Biochemist: What is the target, and where is the nanobody meant to sit?

Structural biologist: It is a glutaredoxin domain-containing protein. The site spans its Cys-Pro-Pro-Cys motif, nearby loops, a helix and a little strand. Every structure and effect on binding here is a computed, presumably reasonable guess, not a measurement.

Biochemist: The target sequence is: MKKVTVYSQPDCPPCTVVKAFLQEYKVEYEEKDIKKDKRARDELINKYQSYSTPTVVIGEEIVTGFDLEKLRKLLNL

The starting nanobody is: QVQLVESGGGLVQAGGSLRLSCAASGFTFSGRTNGWYRQAPGKQRELVAAIFYDGYLYYADFVKGRFTISRGNAKNTVYLQMNSLSVEDTAVYYCATTSYFDILESNFQYWGQGTQVTVSS

Modelled complex:
């Protein structure tokens, strides 16, 4: 079972859609709010070279932005 | 009415410098991410630099230390200092702003009309 982490922020419609997608398929995930948690924001930039939300990390794979097709593939949905 | 107005563009010799300004009206830059994009003829618009809501700075790889983005809170203005300009920097430069932590072009909410920068050899 691969760990799934969603980097998000408040008032982010594509973040809401990605989270709803994961919930619909009953994918467990940890959410990190990059506006509330500066360490999460720094992690997103420095570790994953991402400057966008949503960003979904699935094990070693990363989906930057709003890309449900890639999420579906990586999660075998 | 929300507006972004770029200024400071023009014709400059290779190796020269220009300072672009982006003045906001109808809102404040406080709490916003600001970006400079550019588009050369026949090319896709590309991000040049951004200053995020908390002051974090982003530069595209092609900038190579030549450009500096800054924000003047007292004047509600964002700047792009461009040094060591080359012909490849010739483009229309656009200022844009968003309330998000984001540099994806589609997530910028307001855009200026652009200012032409032309670098002659």
């Amino acid at each position: 079972m691969k760990k799934v982490t969603v980097y998000s922020q408040p008032d982010c419609p594509p973040c809401t859609v990605v989270k709803a997608f994961l919930q619909e398929y009953k994918v467990e995930y940890e959410e990190k709010d990059i506006k509330k948690d500066k360490r999460a924001r720094d992690e997103l930039i420095n570790k994953y070279q991402s400057y966008s939300t949503p960003t979904v990390v699935i094990g070693e794979e990363i989906v930057t932005g709003f890309d449900l097709e890639k999420l579906r593939k990586l999660l075998n949905l | 009415q929300v507006q972004l107005v770029e200024s400071g563009g023009g014709l400059v010799q290779a190796g020269g410098s220009l300072r672009l300004s982006c003045a906001a009206s109808g809102f404040t830059f406080s709490g916003r991410t600001n970006g400079w994009y550019r588009q050369a003829p026949g090319k896709q618009r590309e991000l040049v630099a951004a200053i995020f809501y908390d002051g974090y700075l982003y530069y595209a790889d092609f900038v190579k230390g030549r450009f500096t983005i800054s924000r003047g809170n007292a004047k509600n203005t964002v700047y792009l200092q461009m040094n060591s300009l080359s012909v490849e920097d010739t483009a229309v430069y656009y200022c844009a702003t968003t309330s998000y932590f984001d540099i994806l072009e589609s997530n910028f909410q307001y855009w200026g009309q652009g200012t032409q920068v032309t670098v002659s050899s």

Numbering runs sequentially along each chain, without an antibody scheme. What does Phe52→Lys + Ile103→Met do in the binder?

Structural biologist: These lie in CDR2 and CDR3, respectively. The start has no reliable placement on the target, so their contacts are unknown. The mutant ranks lower, and its equally uncertain pose offers no explanation.

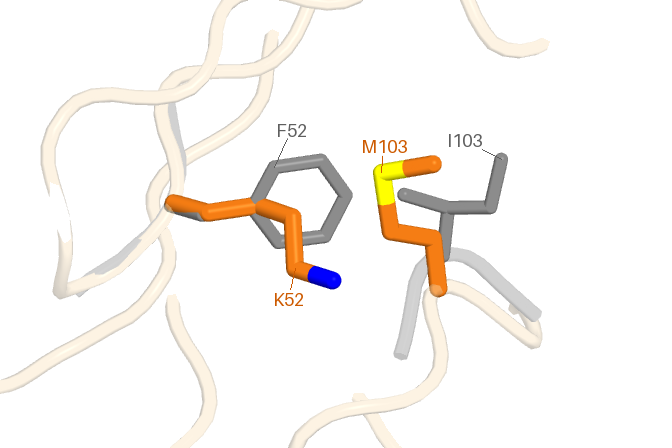
Phe52→Lys + Ile103→Met, with the old binder overlaid on the new pose, old side chains gray and new ones orange; target residues are blue in close-ups, though none is near enough here. Each close-up shows one of several predicted models, with close polar atoms joined by dashes; the text goes by what most predictions agree on, which may be fewer bonds.

Biochemist: How about Phe101→Leu + Leu104→Thr?

Structural biologist: Both are CDR3 residues without assignable partners. The pair is computed to be unfavorable against the start. It trims hydrophobic surface, but I cannot tie that to any contact.

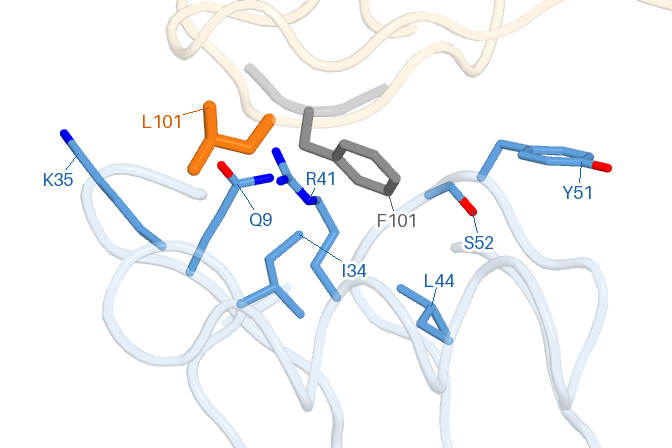
Phe101→Leu, with target residues including Ile34, Arg41 and Tyr51.

Biochemist: And Tyr53→Glu + Asp54→Gln?

Structural biologist: What these CDR2 residues touch is also unclear. The mutant ranks about level with the start. It removes a ring and shifts a negative charge without settling the pose.

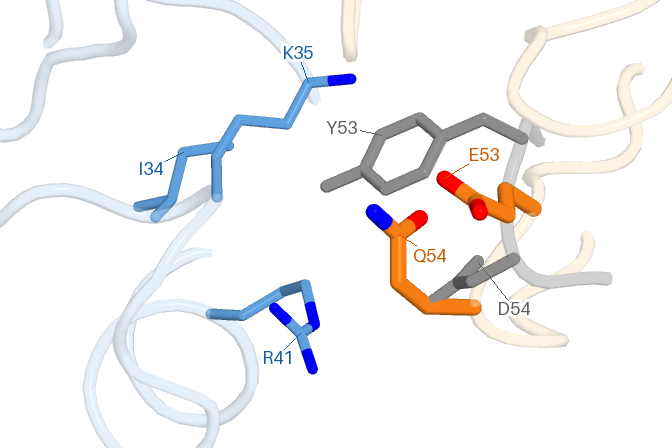
Tyr53→Glu + Asp54→Gln, with target Ile34, Lys35 and Arg41.

Biochemist: What about Tyr56→Lys + Phe101→Val?

Structural biologist: That replaces an aromatic in each of CDR2 and CDR3, neither with known contacts. It is predicted to impair binding, and the placement remains too doubtful to say why.

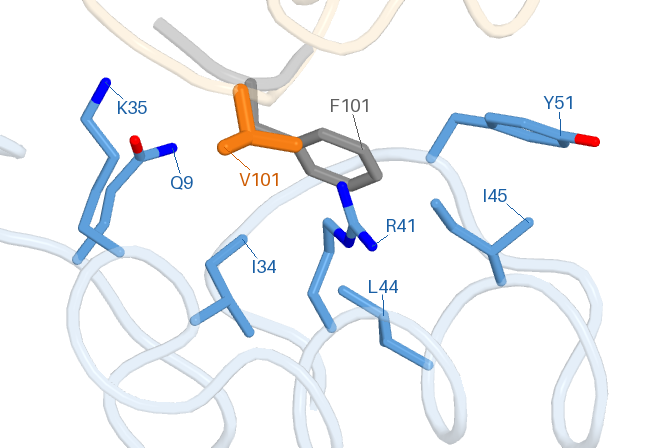
Phe101→Val, with target residues including Ile34, Ile45 and Tyr51.

Biochemist: Then Tyr56→Ile + Asp102→Glu?

Structural biologist: Again I have no partners for the old residues, in CDR2 and CDR3. The ranking is essentially unchanged and the pose unresolved, so the start remains the running best.

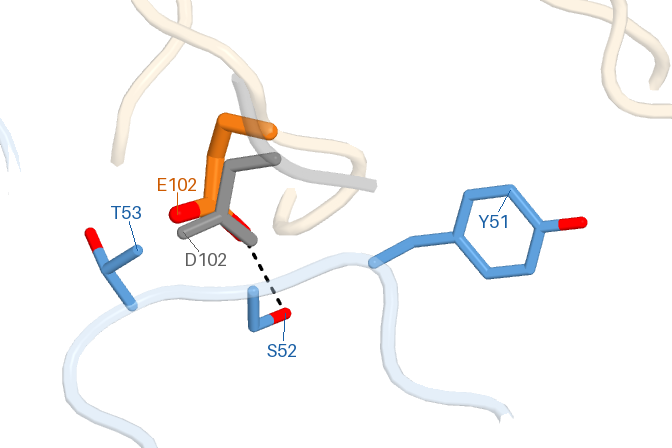
Asp102→Glu, with target Tyr51, Ser52 and Thr53.

Biochemist: What does Phe101→Trp do?

Structural biologist: The phenylalanine has no dependable contacts. This edit is predicted to improve binding and becomes the running best. Now there is a credible pose: Trp101 lies against target Ile34, Arg41, Ile45 and Tyr51, while its backbone hydrogen-bonds to target Gln9. The larger ring probably fills this mostly hydrophobic pocket better, which fits the lower ranks of the pairs containing leucine or valine here.

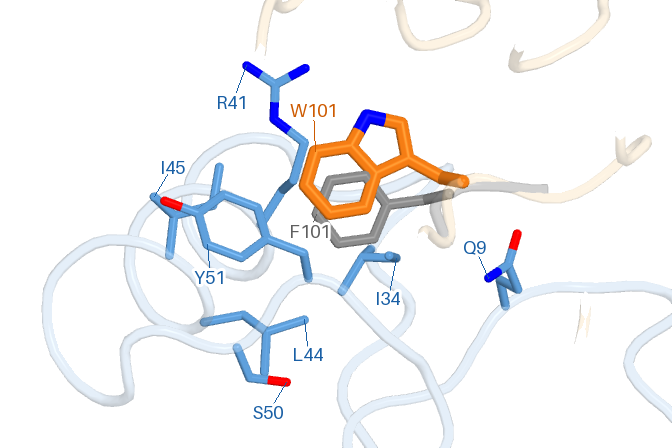
Phe101→Trp, with target residues including Gln9, Ile34, Arg41, Ile45 and Tyr51.

Biochemist: On that background, what about Tyr58→Leu?

Structural biologist: Tyr58, in CDR2, rests against target Tyr51. The edit is computed to be neutral and is not kept. Leucine reaches the same ring, suggesting that a nonpolar contact suffices.

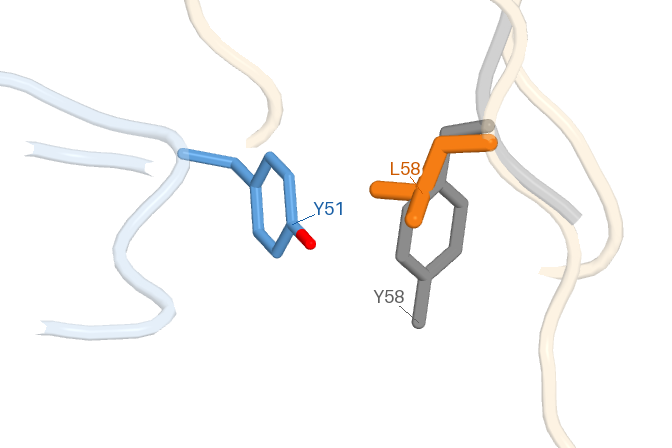
Tyr58→Leu, with target Tyr51.

Biochemist: And Tyr53→Trp + Tyr56→Trp?

Structural biologist: Tyr53 grazes target Gln9 and Lys35, while Tyr56 leans on target Ile45 and Tyr51. The mutant ranks lower than the running best, and its pose becomes uncertain. The added bulk may fit poorly, but I cannot single out either edit.

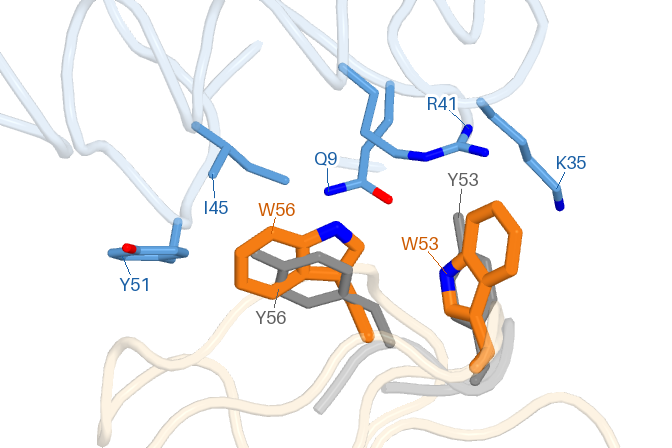
Tyr53→Trp + Tyr56→Trp, with target Gln9, Lys35, Arg41, Ile45 and Tyr51.

Biochemist: What happens with Asp102→Ser + Asn107→His?

Structural biologist: In CDR3, Asp102 hydrogen-bonds to target Ser52 and the backbone of Thr53, and Asn107 skims target Pro14, Ser52 and Thr53. The pair is computed to be strongly favorable, and both edits join the running best.

Ser102 stays against target Ser52, while His107 only brushes target Thr53, Pro54 and Gly65. Elsewhere, binder Tyr53 and the Ser99 backbone gain hydrogen bonds to target Gln9, and Tyr53 settles against target Lys35, although binder Tyr100 loses its bond to the target's Asp11 backbone. Removing a partly buried charge may let the loops seat better, but the two edits are not separated.

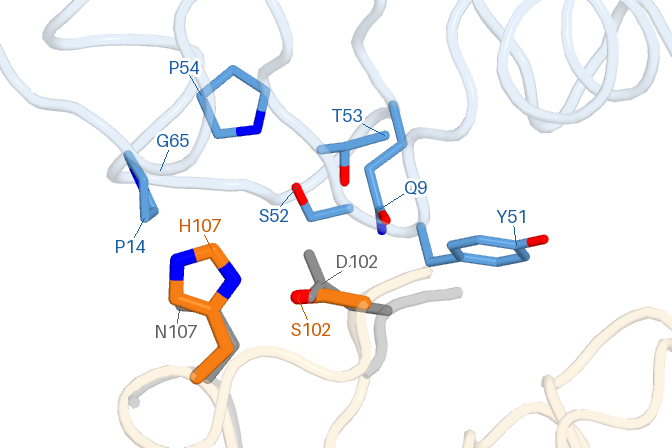
Asp102→Ser + Asn107→His, with target residues including Pro14, Ser52, Thr53 and Pro54.

Biochemist: How does Tyr53→Asn + Tyr56→Thr fare?

Structural biologist: Tyr53 now engages target Gln9 and Lys35, and Tyr56 spans target Ile45 and Tyr51. This mutant ranks far lower. Asn53 loses the Gln9 bond and scarcely reaches Lys35, while Thr56 keeps only Tyr51. Binder Ser99 and Tyr100 also let go of Gln9. These short polar side chains probably cannot cover the surface the rings do.

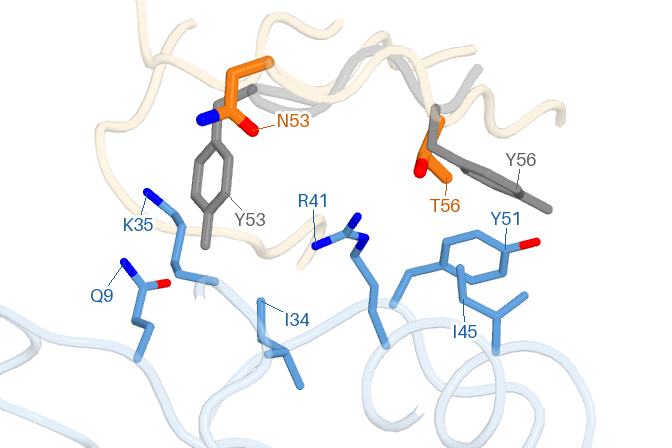
Tyr53→Asn + Tyr56→Thr, with target residues including Gln9, Lys35, Ile45 and Tyr51.

Biochemist: And Ser102→Thr + His107→Met?

Structural biologist: Ser102 touches target Ser52, and His107 has just its glancing contacts around target Pro54. The pair is predicted to improve binding and is carried forward. Thr102 adds a hydrogen bond to Ser52, and Met107 lies against target Pro14 and Pro54, though binder Trp101 loses a contact with target Leu44. A flexible nonpolar chain suits proline rings, and threonine offers a hydroxyl without a charge, so either could contribute.

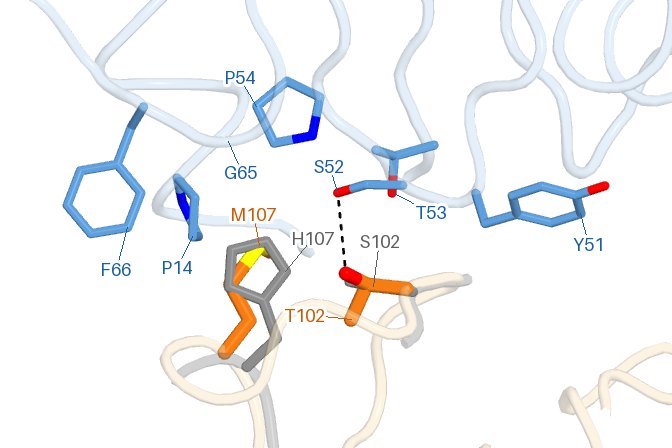
Ser102→Thr + His107→Met, with target residues including Pro14, Ser52 and Pro54.

Biochemist: What about Tyr100→Leu + Leu104→Asn?

Structural biologist: Tyr100, in CDR3, covers target Gln9, Cys12, Pro13 and Pro14, and Leu104 meets target Ser52 and Thr64. The rank hardly moves, so neither edit is kept. Leu100 retains those partners except Pro13, Asn104 merely grazes Ser52, and binder Met107 picks up target Phe66. Both positions seem tolerant, unless that new contact offsets a loss.

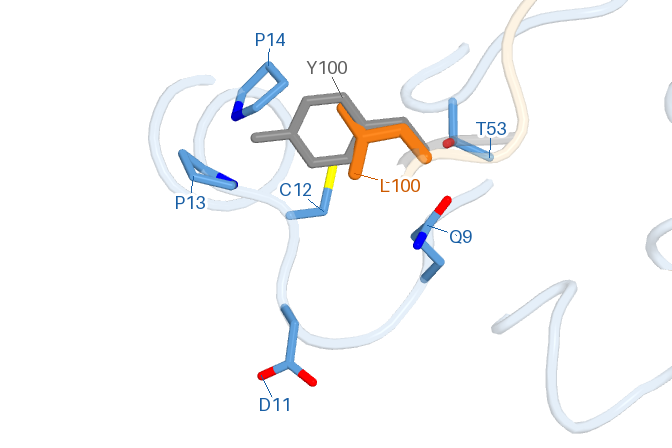
Tyr100→Leu, with target residues including Gln9, Cys12, Pro13 and Pro14.

Biochemist: And Tyr56→Asn + Tyr100→Leu?

Structural biologist: Tyr56 sits on target Ile45 and Tyr51, and Tyr100 on target Gln9 and the cysteine motif. This combination is computed to be strongly unfavorable. Asn56 keeps only Ile45, Leu100 touches target Gln9 and Asp11, and binder Tyr53 loses its hold on target Gln9 and Lys35. Since Leu100 is tolerated in the previous mutant, suspicion falls on Asn56, perhaps because CDR2 needs a larger hydrophobic support there.

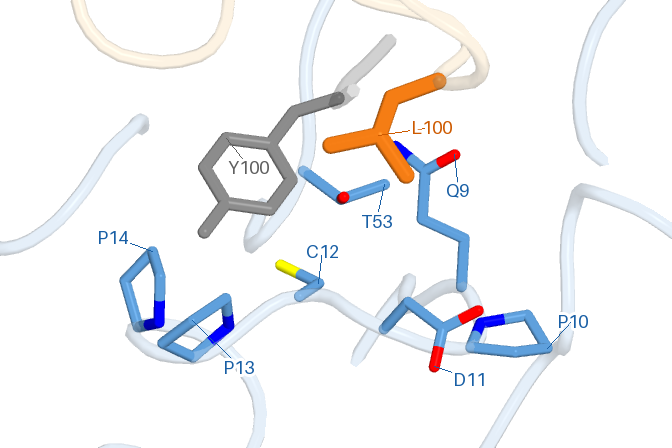
Tyr100→Leu, with target residues including Gln9, Asp11, Cys12 and Pro14.

Biochemist: What does Tyr53→Trp + Trp101→Thr do?

Structural biologist: Tyr53 bonds to target Gln9 and touches Lys35, while Trp101 nestles among target Ile34, Arg41, Ile45, Tyr51 and Ser52. The pair is predicted to impair binding severely. Thr101 still hydrogen-bonds to target Gln9 and Thr53, but of the pocket it retains only Ile34. Trp53 meets target Ile34 and Lys35 without the Gln9 bond. Emptying the pocket is a likely cost, though Trp53 also appears in an earlier lower-ranked mutant.

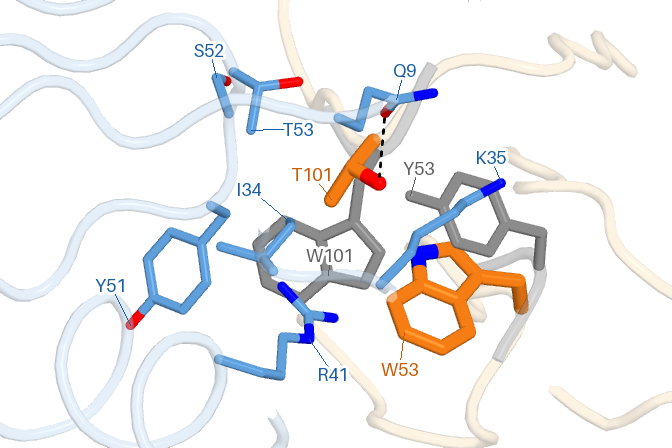
Tyr53→Trp + Trp101→Thr, with target residues including Gln9, Ile34, Lys35 and Tyr51.

Biochemist: How about Tyr53→Arg alone?

Structural biologist: It replaces the ring lying along target Gln9 and Lys35. The mutant ranks lower. Arginine keeps a hydrogen bond to Gln9 and adds bonds to the target backbone at Pro10 and Asp11, but the ring's packing is gone. Binder Ser99 loses its Gln9 bond, and Tyr100 slips off target Gln9 and Cys12. Extra hydrogen bonds apparently do not repay the poorer fit.

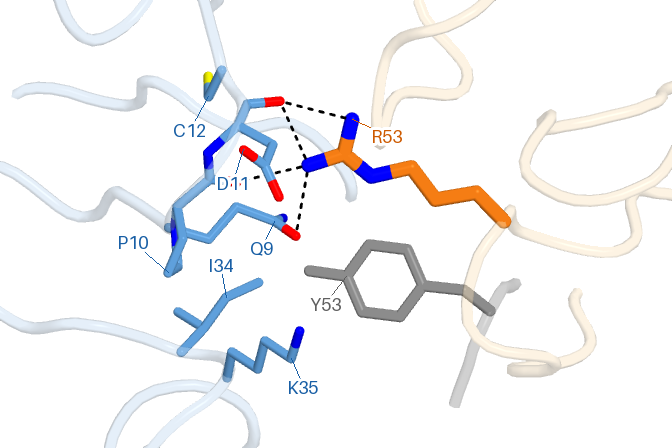
Tyr53→Arg, with target residues including Gln9, Pro10, Asp11 and Lys35.

Biochemist: And Phe52→Val?

Structural biologist: Binder Phe52 rests against target Tyr51. The edit is computed to be highly unfavorable, and the nanobody can no longer be placed reliably. Valine is nonpolar too, so the ring's reach and flat face probably matter, whether for meeting Tyr51 or for shaping CDR2.

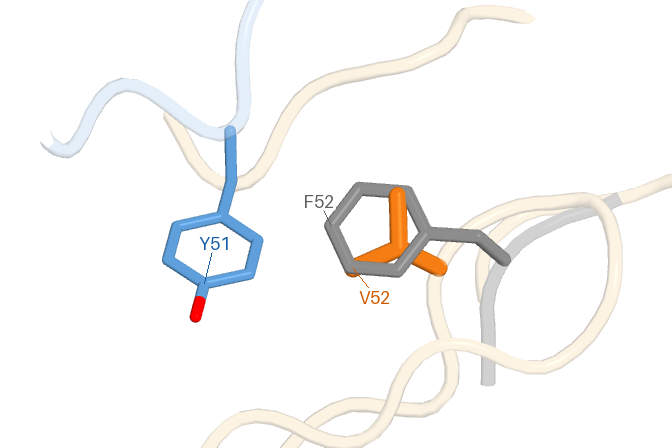
Phe52→Val, with target Tyr51.

Biochemist: Which design comes out best overall?

Structural biologist: The one carrying Phe101→Trp + Asp102→Thr + Asn107→Met relative to the start. It ranks far higher than the start and has a confidently predicted interface.

Its sequence is: QVQLVESGGGLVQAGGSLRLSCAASGFTFSGRTNGWYRQAPGKQRELVAAIFYDGYLYYADFVKGRFTISRGNAKNTVYLQMNSLSVEDTAVYYCATTSYWTILESMFQYWGQGTQVTVSS

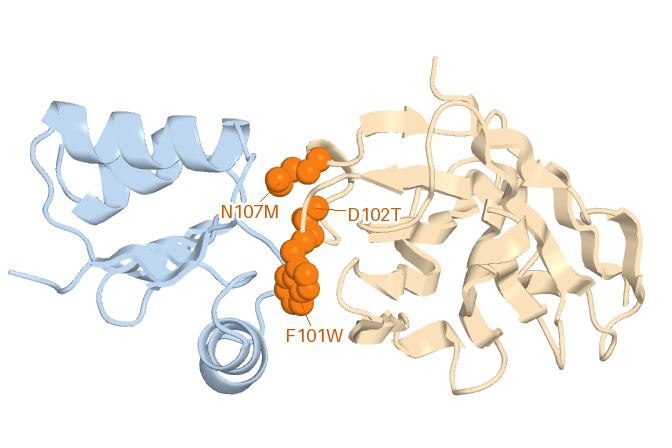
The whole final complex, with the target pale blue, the binder pale orange and side chains differing from the start as orange spheres.

Biochemist: So what does this target want from a binder?

Structural biologist: In CDR3, the predictions favor tryptophan at 101, filling the pocket of target Ile34, Arg41, Ile45 and Tyr51. Backbone pairing, from binder Trp101 to target Thr53 and binder Ile103 to target Tyr51, accompanies it. They also favor a small, neutral hydroxyl at 102 beside target Ser52 together with methionine at 107 against the target's prolines, though those gains come only from paired edits.

In CDR2, they favor Phe52 and Tyr56 around target Tyr51, and Tyr53 both packing and hydrogen-bonding at target Gln9. Binder Asp54 forms a modelled salt bridge with target Arg41, whose value is not isolated. Binder position 58 accepts leucine, and 100 and 104 appear to allow some variation.

The predictions argue against shrinking binder residue 52 or 101, putting arginine at 53, or exchanging the tyrosines at 53 and 56 for short polar residues or a pair of tryptophans.